Side-chain substitutions in a minibinder for a winged helix-turn-helix protein

The target is a winged helix-turn-helix domain-containing protein from Polyangium, and the sequence used may represent just one domain of it.

Target sequence: MPDEVARFIADHITSVEQLEILLLLRSTPEEEWTARAISESLRTSEQSVSRRLADLESGGLVASRPGSAQRVYQYAPATDALRDGVTNLSSAYTELRYKVLDSIFSNPISNLHVYAEGFRFRKDRDG

The binder is a helical miniprotein of 64 residues.

Starting binder sequence: SLSLFERIAKGSPEGRKLINKVIDYLIRKAREAMGGKDSNKLIKEAMKELKENPPKKIEEYLNQ

Predicted complex (target, then binder):
């Protein structure tokens, strides 16, 4: 697996669910999705999907706008470098899924997710 | 040393497809077991167990 893919994962991907959301949206680049529709497609919770979508949008990989009932999200890499990074990630996942998963699980941010759940009240209170 | 996963994946395109199917199955089952809750840790643990204790069929393939 190319080092550039591992670095992209380290910068942008903190969970398997987040990867799946990104690749789902990339596979349907002209479609707009609600968090509900994504959660139904992946058989996961709408709340979890909403958090992952916010992270992906913050990273410049997904864009959103107000929809009629809910916010809608679309694959929209902000730069060509980001678009190429997702393309290379998608190719790596198609070739060897377990290597991508190993890279996600080695990401320090994915390990900090458990700590962030335990410490988030402290961060909010300390402000 | 190379894990059973790595030996199969490096051995052939068919081995890579098999490993990818096993990973797809593992992700799906972990998500079902968690009922929509965060399954990331369960997937990580299941992958570790699969690498350490591969199915007998995969072992037989490598010993041929």
């Amino acid at each position: 697996m190319p080092d550039e893919v591992a670095r992209f994962i380290a910068d942008h991907i903190t969970s398997v669910e987040q990867l799946e959301i990104l690749l789902l949206l990339r596979s349907t680049p002209e479609e707009e999705w609600t968090a509900r529709a994504i959660s139904e497609s992946l058989r996961t919770s709408e709340q979890s999907v909403s958090r992952r979508l916010a992270d992906l949008e913050s990273g410049g990989l997904v864009a959103s706008r107000p929809g009629s009932a809910q916010r809608v999200y679309q694959y929209a890499p902000a730069t060509d470098a980001l678009r190429d990074g997702v393309t290379n990630l998608s190719s790596a996942y198609t070739e060897l899924r377990y290597k991508v998963l190993d890279s996600i699980f080695s990401n320090p941010i994915s390990n900090l997710h458990v700590y962030a759940e335990g410490f988030r009240f402290r961060k909010d209170r300390d402000g | 040393s190379l894990s059973l996963f790595e030996r199969i994946a490096k051995g052939s395109p068919e081995g890579r497809k098999l490993i990818n199917k096993v990973i797809d199955y593992l992700i799906r089952k972990a998500r079902e077991a968690m009922g929509g809750k965060d399954s990331n840790k369960l997937i990580k643990e299941a992958m570790k167990e699969l690498k350490e204790n591969p199915p007998k069929k995969i072992e037989e393939y490598l010993n041929q």

The site on the target is mostly helical. It takes in Ser15 to Glu20, Leu42 to Ser45, and a stretch from Tyr93 to Phe105, and it presents both charged and hydrophobic side chains. All structures and changes in binding described here come from prediction, with no measurement behind them. Each round alters the parent sequence, meaning the best design so far, and is judged against it.

1. The first round combines A9V and N40E. Ala9, in binder helix 1, rests against target Tyr98. Asn40, in helix 3, contacts target Ser15 and Phe105 and hydrogen-bonds to the backbone of Val16. The pair is predicted to be advantageous and enters the parent sequence. Val9 keeps the tyrosine contact, while Glu40 lies against target Ser15 and Val16 and hydrogen-bonds to the backbone of both Val16 and Glu17. These amides lie at the start of a helix, where a carboxylate is generally well suited, but the gain cannot be assigned to either substitution alone.

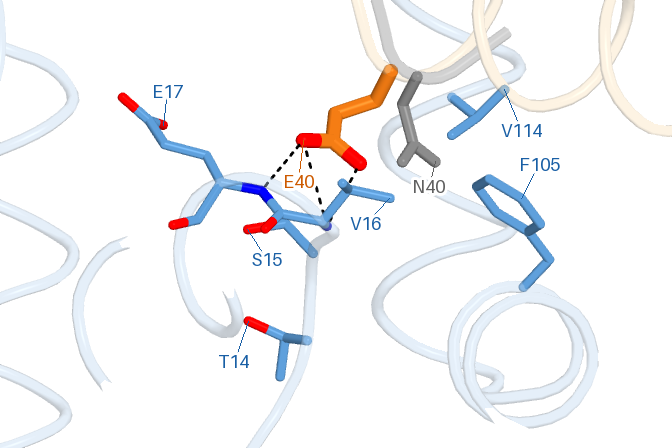
N40E beside target Ser15, Val16, Glu17 and Phe105, with the old side chain in gray, the new one in orange and target residues in blue. Each close-up shows one of several predicted models, with close polar atoms joined by dashes; the text counts only contacts that most of the models share.

2. F5H replaces a phenylalanine in binder helix 1 that lies against target Tyr98. The change is predicted to be damaging and is discarded. His5 meets target Lys99 instead, and binder Val9 also leaves Tyr98, whose contacts pass to binder Leu4 and Ile8. The smaller, more polar ring probably holds helix 1 less well against the tyrosine.

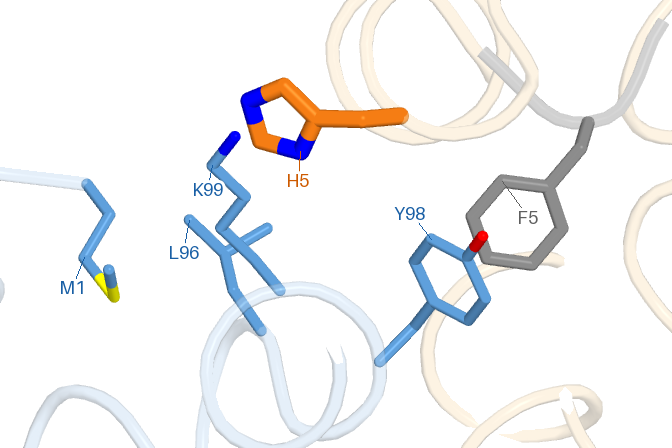
F5H near target Leu96, Tyr98 and Lys99, with the old binder superimposed on the new pose.

3. Arg16, in binder helix 2, only grazes target Glu95, and R16K exchanges it for the other strongly basic residue. The prediction is that this is advantageous, so Lys16 is carried forward. The lysine lies along Glu95 and forms a salt bridge with it. Since both residues are positive, the likely difference is fit, with the bulky guanidinium group being harder to accommodate here.

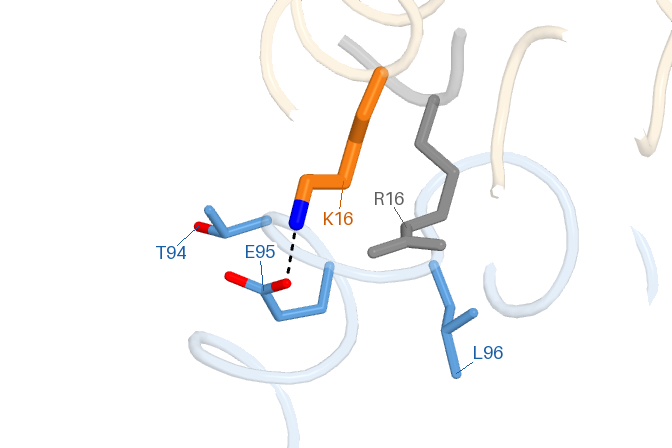
R16K with target Thr94, Glu95 and Leu96.

4. R31T and E40K are made together. Arg31, in binder helix 2, forms a salt bridge with target Glu20 and contacts Thr44, while binder Glu40 bonds to the backbone of target Val16 and Glu17. This combination is predicted to be severely damaging, and the parent sequence stands. No reliable pose emerges, so the new contacts are unknown. Threonine is probably too short to reach Glu20, and lysine cannot accept hydrogen bonds from backbone amides. Either loss, or both, could be responsible.

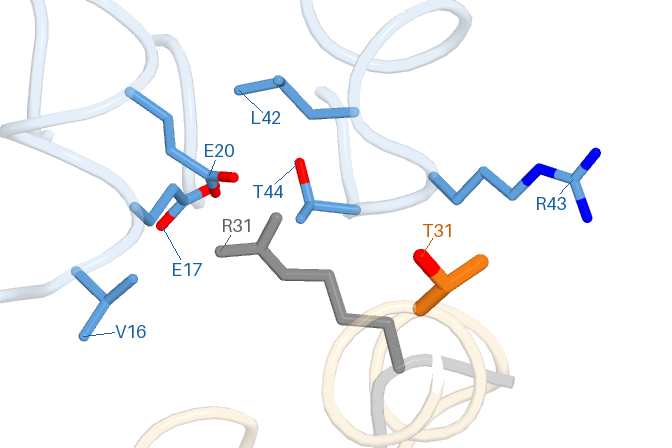
R31T superimposed on the parent pose, near target Glu20, Leu42, Arg43 and Thr44.

5. Next, K16R accompanies M47I. Binder Lys16 pairs with target Glu95, and Met47, in helix 3, sits against target Tyr98 and Leu101. The predicted effect is damaging, and neither substitution is kept. Arg16 again makes only marginal contact with Glu95, while Ile47 touches target Leu101 and Phe105 but misses Tyr98. Reversing round 3 may account for the result, so the cost of isoleucine, if any, remains uncertain.

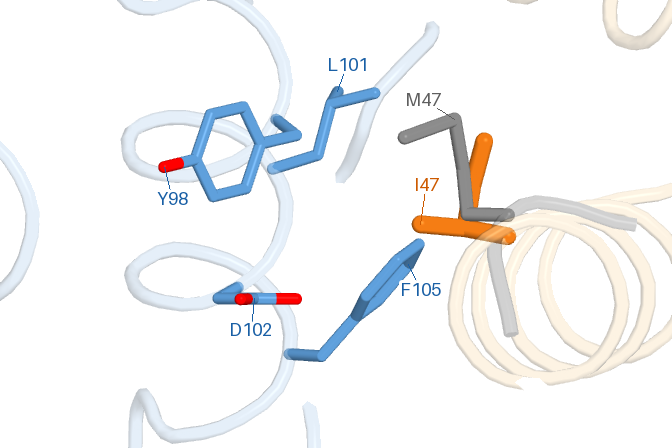
M47I among target Tyr98, Leu101, Asp102 and Phe105.

6. K41A shortens a lysine in binder helix 3 that has no persistent contact with the target. It is predicted to be tolerated, with no gain to justify changing the parent sequence. Ala41 makes no steady contact either, which suggests that this side chain contributes little to the interface.

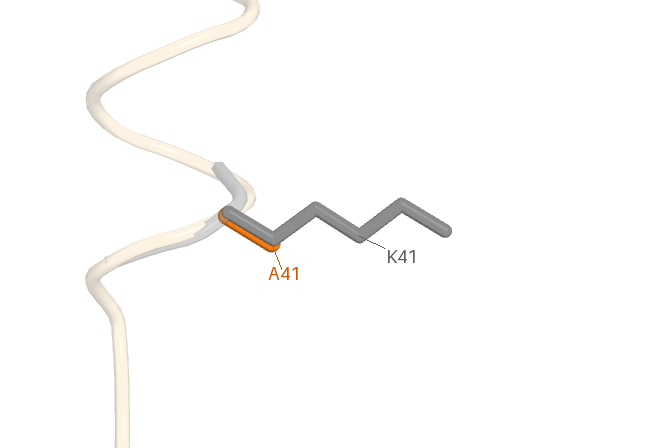
K41A, with no target residue near enough to be drawn.

7. G11A adds a methyl group to a glycine in binder helix 1 that makes no lasting target contact. The substitution is predicted to be damaging, and glycine stays. Ala11 also remains clear of the target, but binder Val9 loses target Tyr98 and binder Ile19 gains it. Direct contacts do not explain the result. One possibility is that glycine allows a backbone shape or close packing that helps position helix 1.

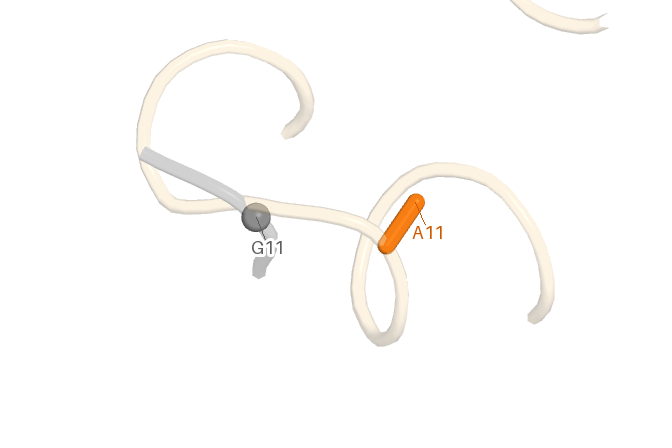
G11A, with no target residue within drawing distance.

8. I23E and M47L alter neighboring parts of the interface. Ile23, in binder helix 2, lies against target Arg97 and Tyr98, and binder Met47 against Tyr98 and Leu101. Together the substitutions are predicted to be severely damaging, and both are dropped. The variant has no dependable pose. Placing a carboxylate in a hydrophobic contact is a plausible cause, because it must give up water to fit there, although the branched Leu47 may also contribute.

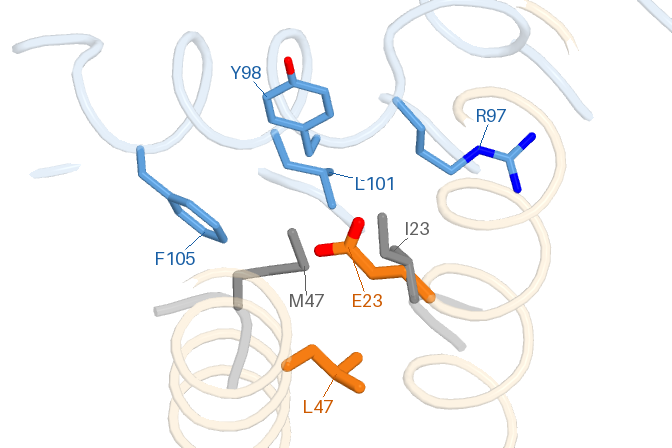
M47L and I23E superimposed on the parent pose, with target Arg97, Tyr98, Leu101 and Phe105.

9. This round pairs K16E with P55D. Binder Lys16 forms its salt bridge with target Glu95, whereas Pro55, in helix 4, has no steady target contact. The two are predicted to be tolerated together, and the parent sequence is unchanged. Glu16 just brushes target Glu95 and Leu96, and Asp55 stays away from the target. The salt bridge may be dispensable, or a benefit at position 55 may conceal a cost at position 16.

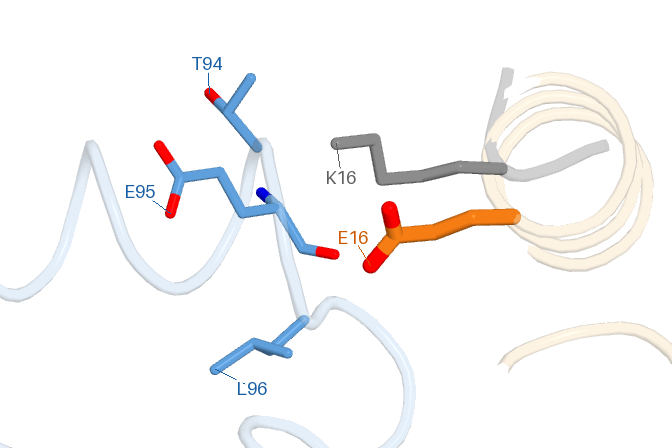
K16E with target Thr94, Glu95 and Leu96.

10. P55E is made alone, at the same binder proline outside the interface. This substitution is predicted to be advantageous and joins the parent sequence. Glu55 does not engage the target. Elsewhere, binder Asn20 gains hydrogen bonds to the backbone of target Glu95 and Arg97, and binder Lys16 shifts its packing to target Leu96 while retaining its salt bridge. The effect is presumably indirect, perhaps through the conformation or charge of helix 4, but the contacts do not establish a cause.

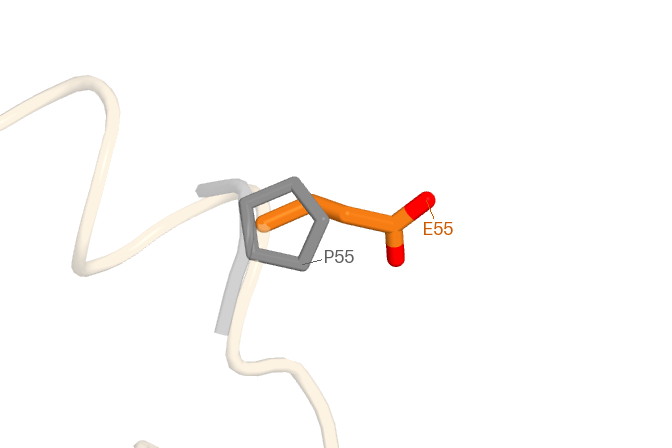
P55E, with no target residue close enough to appear.

11. K16Q removes the charge from binder Lys16, which now pairs with target Glu95 and touches Leu96. Predicted binding is essentially unchanged, so the substitution is tolerated but not adopted. Gln16 lies against both residues and hydrogen-bonds to the backbone of Glu95. A positive charge therefore seems unnecessary here, and the advantage of lysine over arginine may owe more to size and shape.

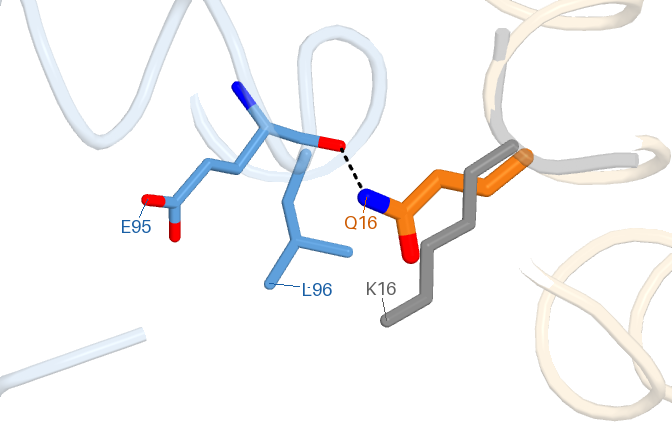
K16Q beside target Glu95 and Leu96.

12. In E40V, valine replaces the binder glutamate that contacts target Ser15 and Val16 and bonds to the backbone of Val16 and Glu17. The exchange is predicted to be damaging, and Glu40 is retained. Val40 touches target Phe105 and has no side-chain atom that can accept a hydrogen bond. The hydrophobic contact apparently fails to compensate, which supports a role for glutamate in capping the start of the target helix.

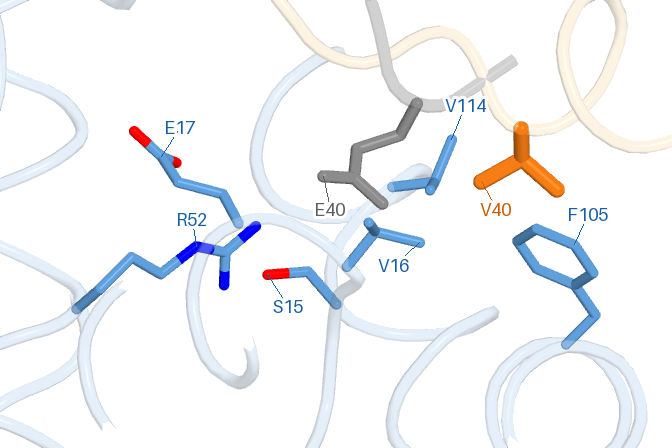
E40V near target Ser15, Val16, Glu17 and Phe105.

13. Ile27, in binder helix 2, makes only light contact with target Val16, Glu20, Tyr93 and Leu101, and I27V trims it by one carbon. The smaller residue is predicted to be tolerated, leaving the parent sequence as it is. Val27 grazes only Glu20. The lost contacts were probably too tenuous to matter much.

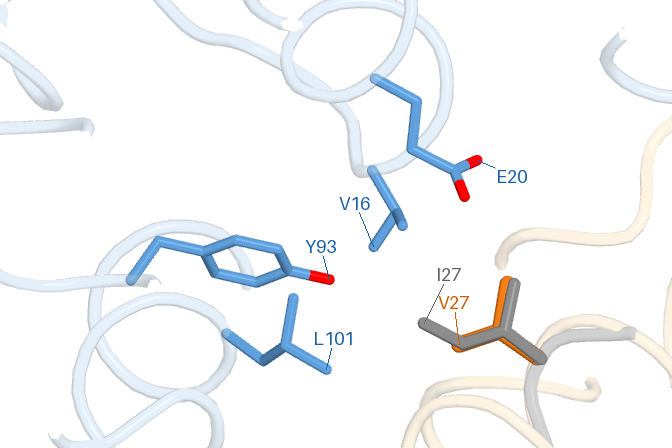
I27V with target Val16, Glu20, Tyr93 and Leu101.

14. I23Y and K44F introduce aromatic rings. Binder Ile23 lies against target Arg97 and Tyr98, and Lys44, in helix 3, against target Phe105. The prediction for this pair is severely damaging, and it is rejected. Tyr23 keeps the isoleucine's partners and adds target Leu101, while Phe44 touches target Phe105 and Ala116. However, binder Asn20 loses its side-chain hydrogen bonds to the backbone of target Glu95 and Arg97. The rings may displace helix 2 despite their added contacts, though neither is tested alone.

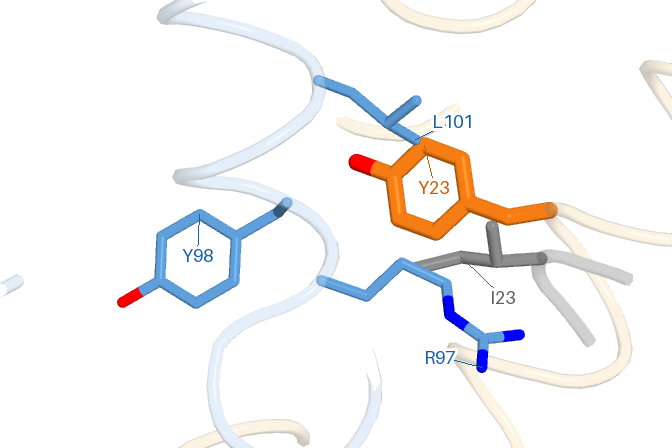
I23Y beside target Arg97, Tyr98 and Leu101.

15. R31H changes the binder arginine that forms a salt bridge with target Glu20, bonds to the backbone of Leu42 and contacts Arg43 and Thr44. Histidine is predicted to be tolerated, without displacing the parent sequence. His31 hydrogen-bonds to Glu20 and still lies against Arg43 and Thr44. A hydrogen-bond donor that reaches Glu20 appears sufficient, even without a full positive charge.

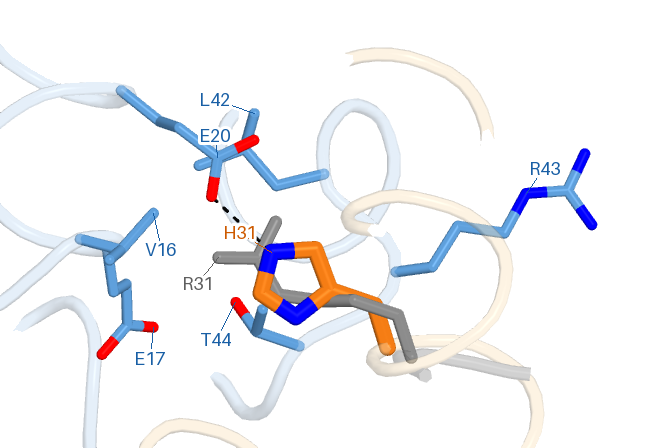
R31H with target Glu20, Leu42, Arg43 and Thr44.

16. Asp24, in binder helix 2, lies against target Arg97 and forms a salt bridge with it. D24Y puts a neutral ring in its place. The predicted effect is neutral, so tyrosine is tolerated but not carried forward. Tyr24 hardly reaches Arg97, and binder Asn20 rearranges its hydrogen bonds, while binder Arg28 gains a salt bridge with target Glu20. That new pairing may offset the loss, or the original bridge may contribute little.

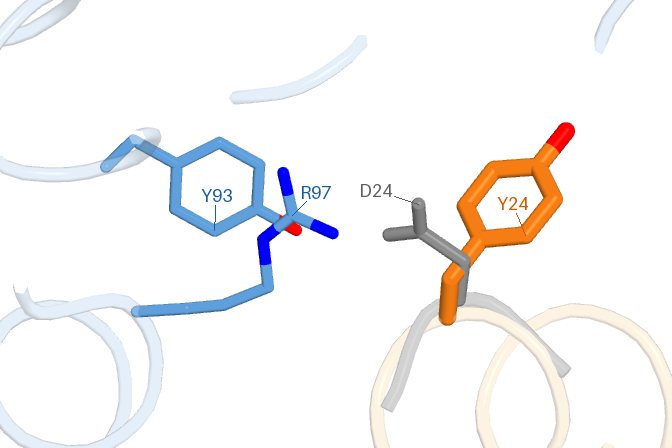
D24Y near target Tyr93 and Arg97.

17. R28K substitutes lysine for an arginine in binder helix 2 that sits close to the like charge of target Arg43. The change is predicted to be tolerated, and Arg28 remains. Lys28 has no steady target contact. Moving this charge away brings no evident benefit, so any repulsion is probably modest.

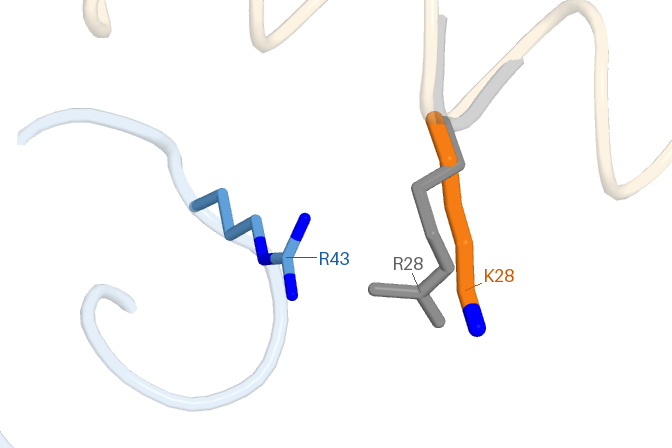
R28K beside target Arg43.

The best design is the parent sequence established in round 10, carrying A9V, R16K, N40E and P55E. It is predicted to bind much better than the starting design, and its interface is modelled with confidence.

Final binder sequence: SLSLFERIVKGSPEGKKLINKVIDYLIRKAREAMGGKDSEKLIKEAMKELKENPEKKIEEYLNQ

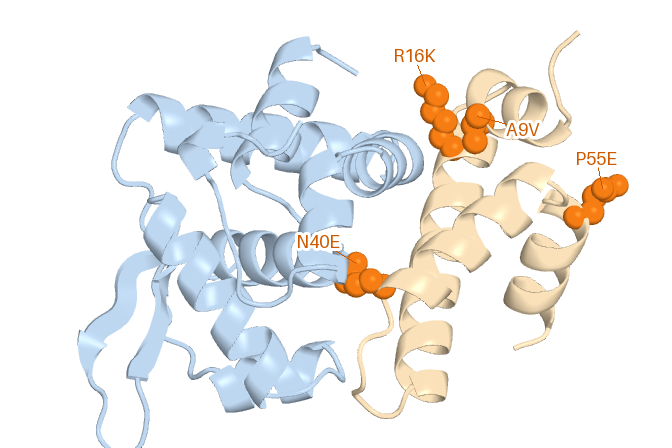
The whole final complex, with the target in pale blue, the binder in pale orange and the side chains that differ from the start as orange spheres.

For this target, the predictions favor a hydrophobic center bordered by well-placed hydrogen bonds. Binder Phe5, Val9, Ile23 and Met47 gather around target Tyr98, with Met47 also reaching Leu101, while binder Ile43 and Lys44 cover target Phe105. Phenylalanine is preferred to histidine at position 5. A medium-sized aliphatic residue is the safest choice at 23, although the evidence against glutamate and tyrosine there comes from paired substitutions, as does the evidence for keeping Met47 and Lys44.

At the border, the predictions favor a hydrogen-bond acceptor such as glutamate at binder position 40, facing the backbone of target Val16 and Glu17. Position 31 suits a donor that reaches target Glu20, either arginine or histidine, and position 16 suits lysine or glutamine better than arginine. Binder Asn20 bonds to the target backbone at Thr94, Glu95 and Arg97, and binder Glu32 and Lys51 pair with target Arg43 and Asp102, but these positions are untested. Positions 24, 27, 28 and 41 accept the substitutions tried, and away from the interface Gly11 and Glu55 are favored. The changes to avoid, on these predictions, are those that remove the acceptor at position 40, make the contact with target Tyr98 more polar, or crowd the hydrophobic center with larger rings.